# Design review: a minibinder against a putative chloramphenicol O-acetyltransferase

Target, a putative chloramphenicol O-acetyltransferase from Gammaproteobacteria: MTASAKTVDKTTWGRTPHFEHFSQRDYPYVGFCADVELTNSFYYAKAHSISIFNLVSYAVLAAANEIREFRLRIHGEEVVEYESLRFGFIAMTKEPPLFSFGEVEHGKSFSQFAEYLEAEKARISEKVTLEGGPDKDDVIYTSCLPWLRFTSFVHPVNLNIPSSIPLISWGKIIDKDGYVDMPVSVQTNHALMDGWHISLYYKRLQELLAEPEKLVSEMG

Starting minibinder, 94 residues: SGATASELRELYRVGYLILKAGGDYLPNPEENAKTMFKVISDYREDKLNSDDVRKMFKIVDKNPYFQDVLDSVSPKERSLWENLLKASKEQLKQ

Predicted complex (target, then binder):
Amino acid sequence: MTASAKTVDKTTWGRTPHFEHFSQRDYPYVGFCADVELTNSFYYAKAHSISIFNLVSYAVLAAANEIREFRLRIHGEEVVEYESLRFGFIAMTKEPPLFSFGEVEHGKSFSQFAEYLEAEKARISEKVTLEGGPDKDDVIYTSCLPWLRFTSFVHPVNLNIPSSIPLISWGKIIDKDGYVDMPVSVQTNHALMDGWHISLYYKRLQELLAEPEKLVSEMG
Amino acid sequence: SGATASELRELYRVGYLILKAGGDYLPNPEENAKTMFKVISDYREDKLNSDDVRKMFKIVDKNPYFQDVLDSVSPKERSLWENLLKASKEQLKQ
Repeated sequence: MTASAKTVDKTTWGRTPHFEHFSQRDYPYVGFCADVELTNSFYYAKAHSISIFNLVSYAVLAAANEIREFRLRIHGEEVVEYESLRFGFIAMTKEPPLFSFGEVEHGKSFSQFAEYLEAEKARISEKVTLEGGPDKDDVIYTSCLPWLRFTSFVHPVNLNIPSSIPLISWGKIIDKDGYVDMPVSVQTNHALMDGWHISLYYKRLQELLAEPEKLVSEMG
Repeated sequence: SGATASELRELYRVGYLILKAGGDYLPNPEENAKTMFKVISDYREDKLNSDDVRKMFKIVDKNPYFQDVLDSVSPKERSLWENLLKASKEQLKQ
């Protein structure tokens, strides 16, 4: 189920001047890459036989859902706000390195999200599937590069049809003397948010991953 | 709760170091890791389980380097682990 959207009133929205300023850019995107520590989540996942991919995916989506600017989308000259976001991801098919695109609902709990994610992974792994779900942009697009501890990441975009969907990727999970971190890349449309909002995203993601028991503790 | 999120981070790290130091003296490394981290996770949630605690103490008893690890970490990290062990011993009395 896709979420309903509400039009943002640009006469009362504080970022209207910034929106108008940055919407005129030929390349309106801004991207950051920074390390995120996930020690507690990494060992919690081992302790409870939980997929670290599923746990990180849920945290990535949860952090985006908590920040208004990550839920904003540009529709022509209007800005809309979704109540919740779906999770877009990539997965390998049975013929690696060929991959497919998948999308899942947030769900009501980690358990439900994980169930949706596993079912979608199974569906898209049978053969290459590059066509997305519903024709709505209430989604974040993500990827996981488990082989690479990247230090920067340039996400592909269509400059002819600008997008306001956040692009979020994480890389190789690395043990540093028992502490565990990974690189996380976030690329967004600068017309909708600034480095401050992206910094808040990193902080919130870090906080969620520090308390995995709260992430998974819900009625499913 | 037995530990804050910040304290849990250090408990997990020291648990990792204990398992690493044990090496070949600790058969079944995947099972031992699950047991160790489960006890730490349960301690955080105030849900210690006597069976898992007994398994953890067997891992510790088989590890000839356990004390060396505790002696090598910071006083704060050592104290956190000693509190975990104390709570674990109290759990076995129930």

Two binder helices cover the site. Helix 1 lies against target E37, T39, N40 and Y43 and the stretch from D175 to Y179. Helix 2 meets the target's Y43 to S49 segment and its acidic pair, E211 and E213. All structures and binding effects described here come from computation, not measurement.

Each mutant is compared with the parent sequence, the best design up to that point.

## E10D and K89R

Binder E10, in helix 1, rests against target Y179 and hydrogen-bonds to it, while K89 in helix 5 has no steady target contact. The pair is predicted to weaken binding greatly, and the mutant has no reliable bound arrangement. Both replacements preserve charge, and although aspartate has a shorter reach, neither can be blamed alone.

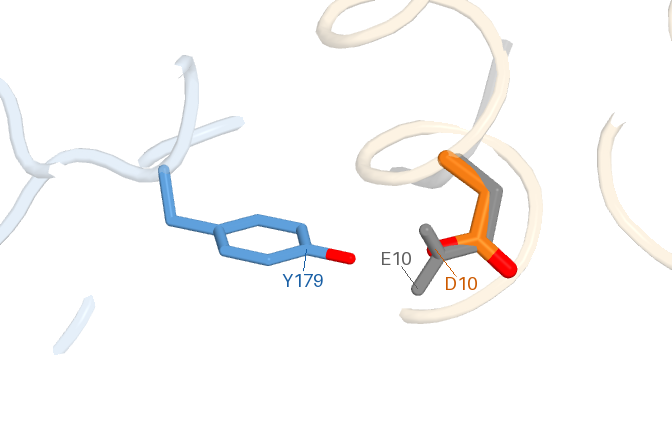
E10D overlaid on the parent pose near target Y179, with the old side chain gray, the new one orange and the target blue. In every panel, a dashed line is a polar contact in that particular model; the discussion ignores those that don't recur across predictions.

## A3V and N83A

Neither binder A3, in a loop, nor N83, in helix 5, steadily touches the target. Together the replacements are predicted to strengthen binding, and both enter the parent sequence. The new side chains also lack steady contacts, while binder R44 loses its salt bridge to target E213 and its proximity to the like-charged target K214. These shifts do not clearly explain the gain.

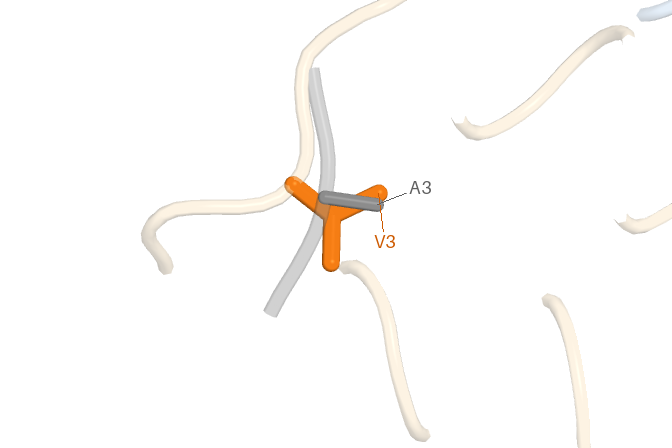
A3V, with no target residue close enough to draw.

## F37I and E45D

In binder helix 2, F37 lies against target Y43, K46 and A47, and E45 touches target E213. This mutant is predicted to destabilize the complex severely, leaving its placement uncertain. Branched isoleucine may fail to cover the surface that a flat ring spans, though E45D could contribute.

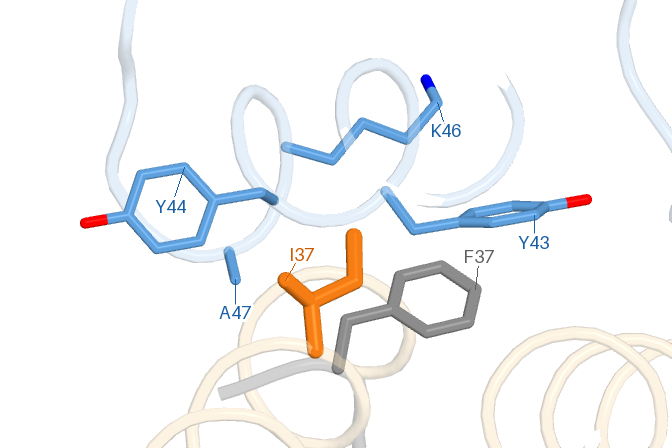
F37I overlaid on the parent pose, with target Y43, Y44, K46 and A47.

## L8H, K34Y and E45Y

Binder L8 contacts target N40, binder K34 touches target A47 and hydrogen-bonds to S49, and binder E45 meets target E213. The three replacements are predicted to weaken binding sharply. The tyrosines keep the contacts with target A47 and E213, but the S49 bond disappears, binder H8 only grazes target N40, and binder R44 no longer rests on target E213. The cost plausibly comes from loosening both helices at once.

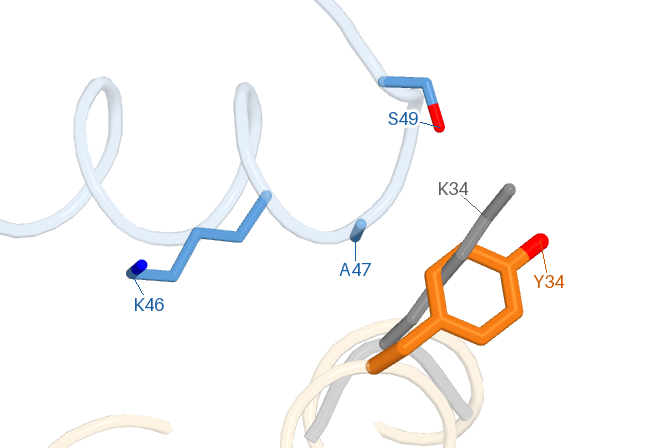
K34Y with target K46, A47 and S49.

## A33E and E77Q

Binder A33 in helix 2 has no steady target partner, and E77 in helix 5 just brushes target Y179. Replacing both is predicted to destabilize the complex greatly. No dependable bound structure emerges, and the sparse original contacts do not explain why.

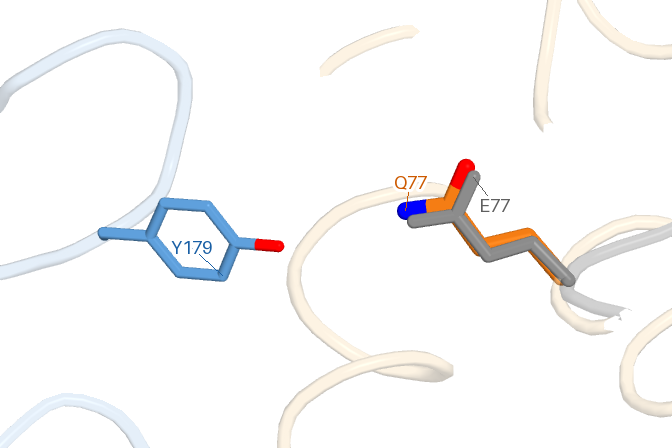
E77Q overlaid on the parent pose, near target Y179.

## R13H, R44Q and E45L

Binder R13 hydrogen-bonds to the target's D177 backbone and lies along G178 and Y179. Binder R44 forms a salt bridge with target E211 and, like E45, touches target E213. The mutant is predicted to weaken binding by a wide margin and cannot be placed reliably. Removing two long, positive side chains from acidic surroundings is a likely cause, although none of the replacements is isolated.

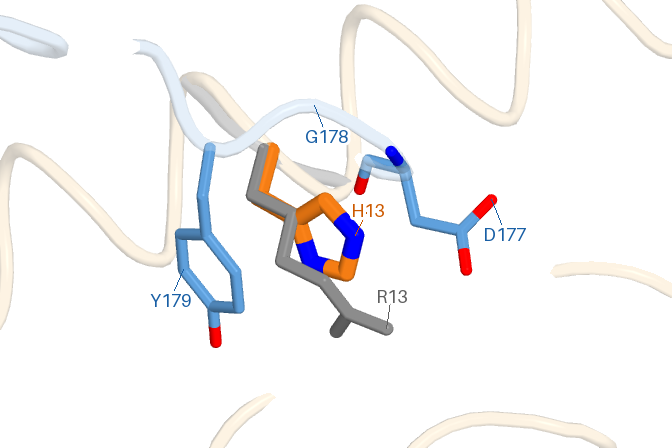
R13H overlaid on the parent pose, with target D177, G178 and Y179.

## R9H and E10A

Binder R9 contacts target E37, T39 and Y179, with a salt bridge to E37 and a backbone hydrogen bond to N40. Its neighbor E10 bonds to target Y179. These replacements are predicted to destabilize the complex markedly.

Binder H9 hydrogen-bonds to target E37 and T39 and keeps the N40 bond, but the salt bridge is gone, and binder A10 makes no steady contact. Binder L17 and K20 now reach target D177, and binder R44 regains its bridge to target E213. These additions apparently cannot make up for the losses around target E37 and Y179.

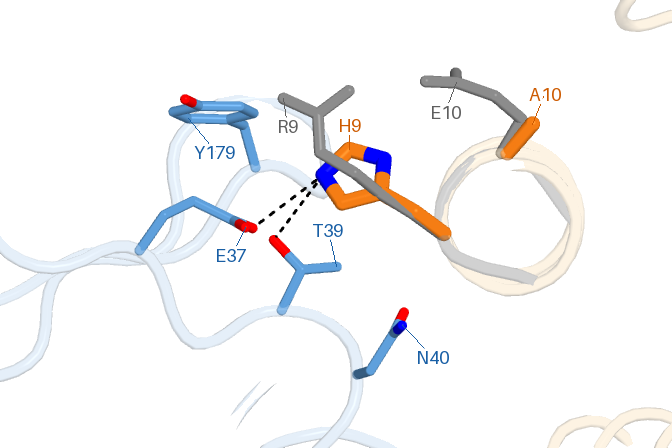
R9H and E10A with target E37, T39, N40 and Y179.

## L8N, K34D and R44Y

In the parent sequence, L8 meets target N40, K34 meets target A47 and S49, and R44 meets target E211 and E213. Changing all three is predicted to weaken binding severely, with no clear bound position. Losing two positive charges and adding a negative one probably suits this partly acidic site poorly.

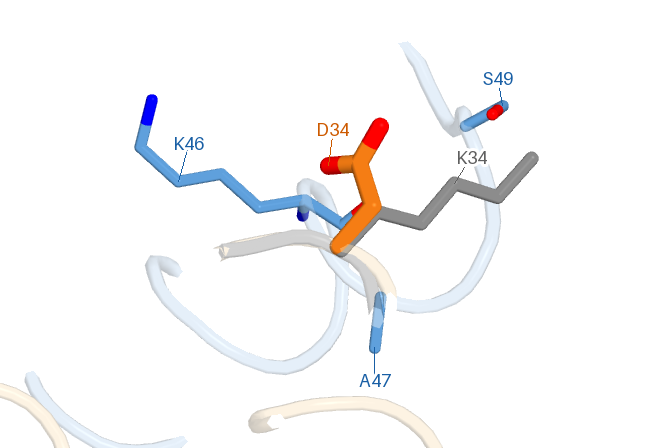
K34D overlaid on the parent pose, with target K46, A47 and S49.

## E10D, A33E and W81F

Binder E10 touches and hydrogen-bonds to target Y179, whereas binder A33 and W81 (helix 5) have no steady target contacts. The combination is predicted to stabilize the complex and becomes the parent sequence.

Binder D10 keeps the hydrogen bond without the packing, E33 forms a salt bridge with target K46, and F81 stays off the interface. Binder R13 and R44 also gain bridges to target D177 and E213, respectively. Better charge pairing may explain the gain. E10D and A33E each appeared in an unfavorable mutant earlier, so the accompanying replacements evidently matter.

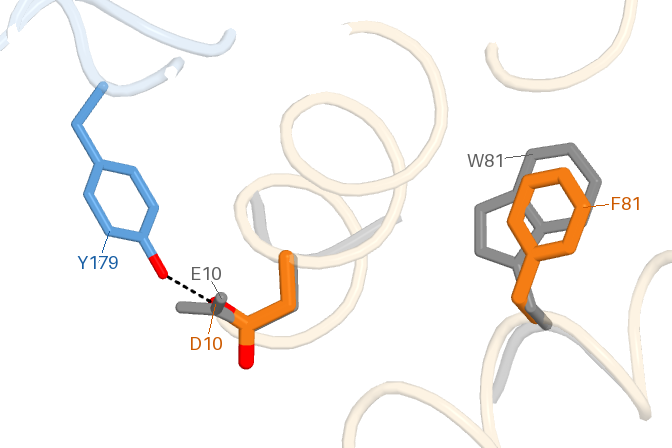
E10D and W81F, with target Y179.

## Y12F, V14L and L92Q

Binder Y12 sits against target N40 and Y43, while binder V14 (helix 1) and L92 (helix 5) lack steady target contacts. This set is predicted to weaken binding greatly, and no trustworthy pose results. The tyrosine hydroxyl may matter, or the other replacements may disturb the binder's fold.

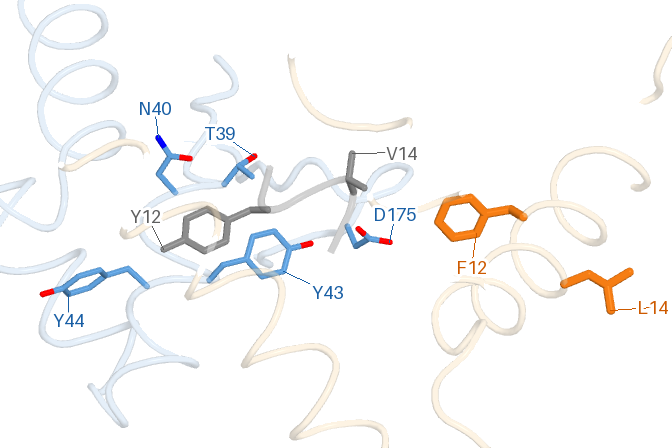
Y12F and V14L overlaid on the parent pose, with target T39, N40, Y43, Y44 and D175.

## R9Y and F37Y

Binder R9 pairs with target E37, and binder F37 covers target Y43, K46 and A47. Tyrosine at both positions is predicted to destabilize the complex severely, leaving the binding geometry unresolved. Tyrosine cannot supply arginine's charge, and an added hydroxyl may fit poorly where phenylalanine sits.

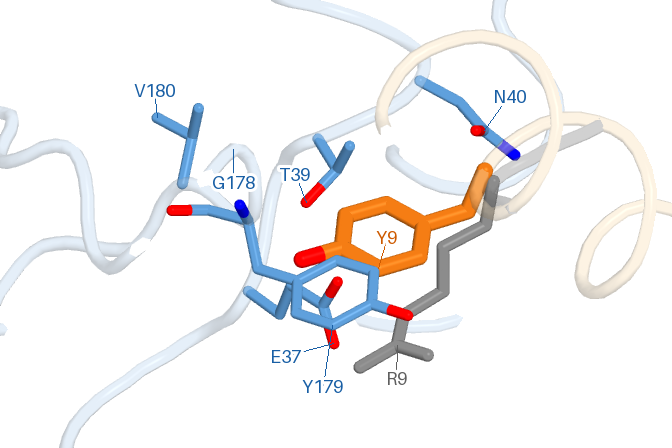
R9Y overlaid on the parent pose, with target residues including E37, T39, N40 and Y179.

## R9E and Y16S

Binder R9 bridges to target E37, while binder Y16 hydrogen-bonds to target D175 and lies across Y43, D175, D177 and G178. The two replacements are predicted to weaken binding sharply, and the mutant finds no convincing placement. Glutamate would probably repel target E37, and serine is likely too small to replace the ring's contacts.

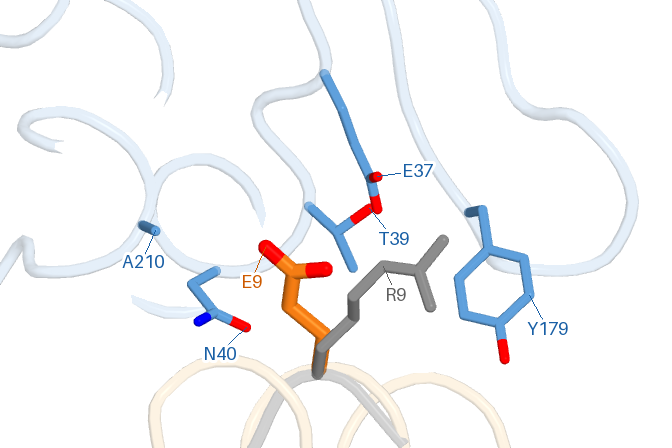
R9E overlaid on the parent pose, with target E37, T39, N40, Y179 and A210.

## Y65K and D71N

Binder Y65 and D71 lie in helix 4, without steady target contacts. Their replacement is predicted to strengthen binding, so both changes join the parent sequence. Neither new residue engages the target, and the contacts offer no explanation. A more positive overall charge might complement the site's acidic residues.

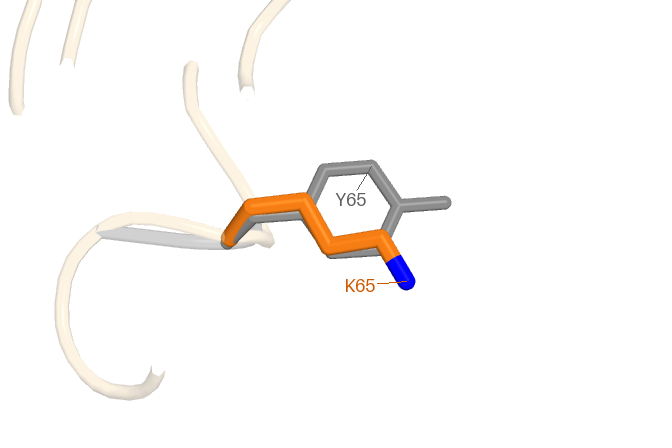
Y65K, with no target residue close enough to draw.

## E45Q and Q67E

Binder E45 touches target E213, bringing two negative charges together, while binder Q67 in helix 4 has no steady target partner. Predicted binding is essentially unchanged, and the parent sequence stays. Binder Q45 keeps the contact without the like charge, and E67 remains off the interface. Either the repulsion costs little or Q67E offsets its relief.

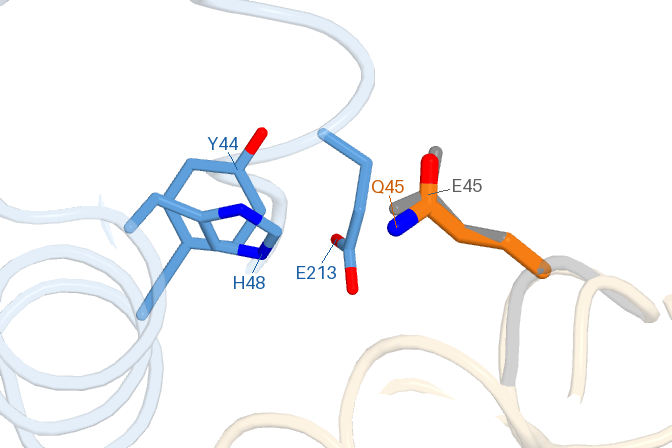
E45Q with target Y44, H48 and E213.

## Y12F and E45L

Binder Y12 contacts target N40 and Y43, and binder E45 contacts target E213. This pairing is predicted to destabilize the complex greatly, with no reliable bound structure. Both replacements remove polar groups, which may be preferred here. Each has now appeared in two unfavorable mutants, but never alone.

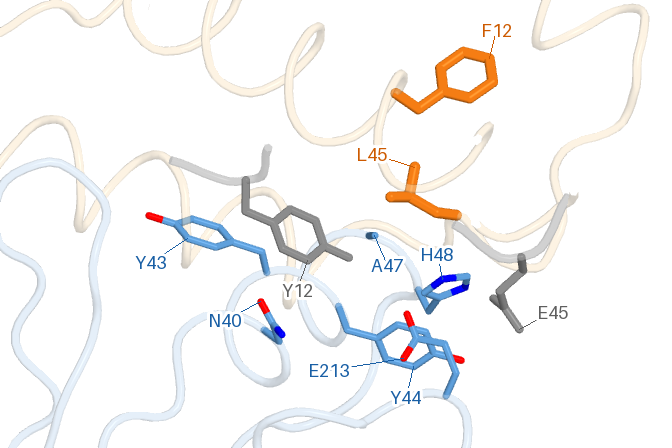
Y12F and E45L overlaid on the parent pose, with target residues including N40, Y43 and E213.

## K34D and E77M

Binder K34 rests on target A47 and hydrogen-bonds to S49, while binder E77 only skims target Y179. The mutant is predicted to weaken binding severely, and its position on the target is uncertain. Aspartate may be too short to reach target S49, a bond that tyrosine also loses, though E77M could share responsibility.

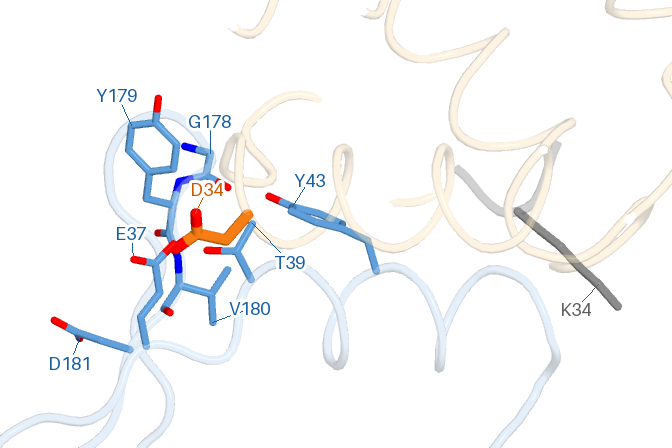
K34D overlaid on the parent pose, with target residues including E37, T39, Y43 and Y179.

## The resulting design

The best design carries A3V, E10D, A33E, Y65K, D71N, W81F and N83A. Together they are predicted to strengthen binding greatly over the start, with a confidently modelled interface.

Final sequence: SGVTASELRDLYRVGYLILKAGGDYLPNPEENEKTMFKVISDYREDKLNSDDVRKMFKIVDKNPKFQDVLNSVSPKERSLFEALLKASKEQLKQ

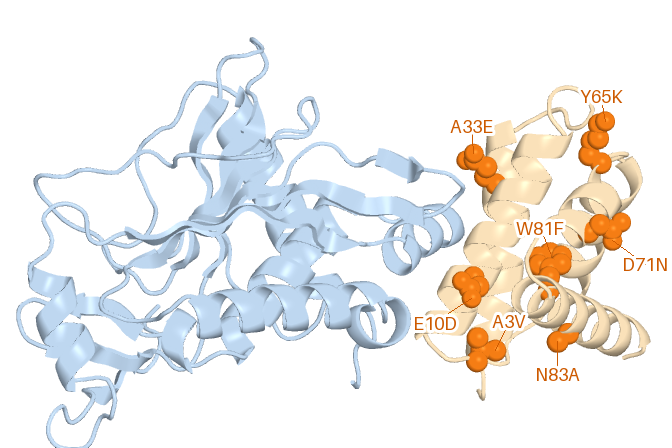
The whole final complex, with the target pale blue, the binder pale orange and side chains that differ from the start as orange spheres.

## What this target wants from a binder

Every mutant combines replacements, so preferences at single positions are inferences. On binder helix 1, the predictions favor arginine at 9 to pair with target E37, and at 13 to reach target D177. Position 10 suits an acidic side chain that hydrogen-bonds to target Y179. Binder L8, Y12 and Y16 supply packing across target N40, Y43 and the D177 loop.

On binder helix 2, the predictions favor glutamate at 33 opposite target K46, lysine at 34 for target S49, phenylalanine at 37 over target Y43 to A47, and arginine at 44 for target E211 and E213. Position 45 accommodates glutamate or glutamine. Positions off the interface also deserve attention, since two of the predicted gains involve only such residues.

The predictions argue against removing the positive charges at binder positions 9, 13, 34 and 44, or altering the aromatic residues at 12, 16 and 37. Even mutants containing conservative replacements such as Y12F and F37Y are predicted to bind far more weakly.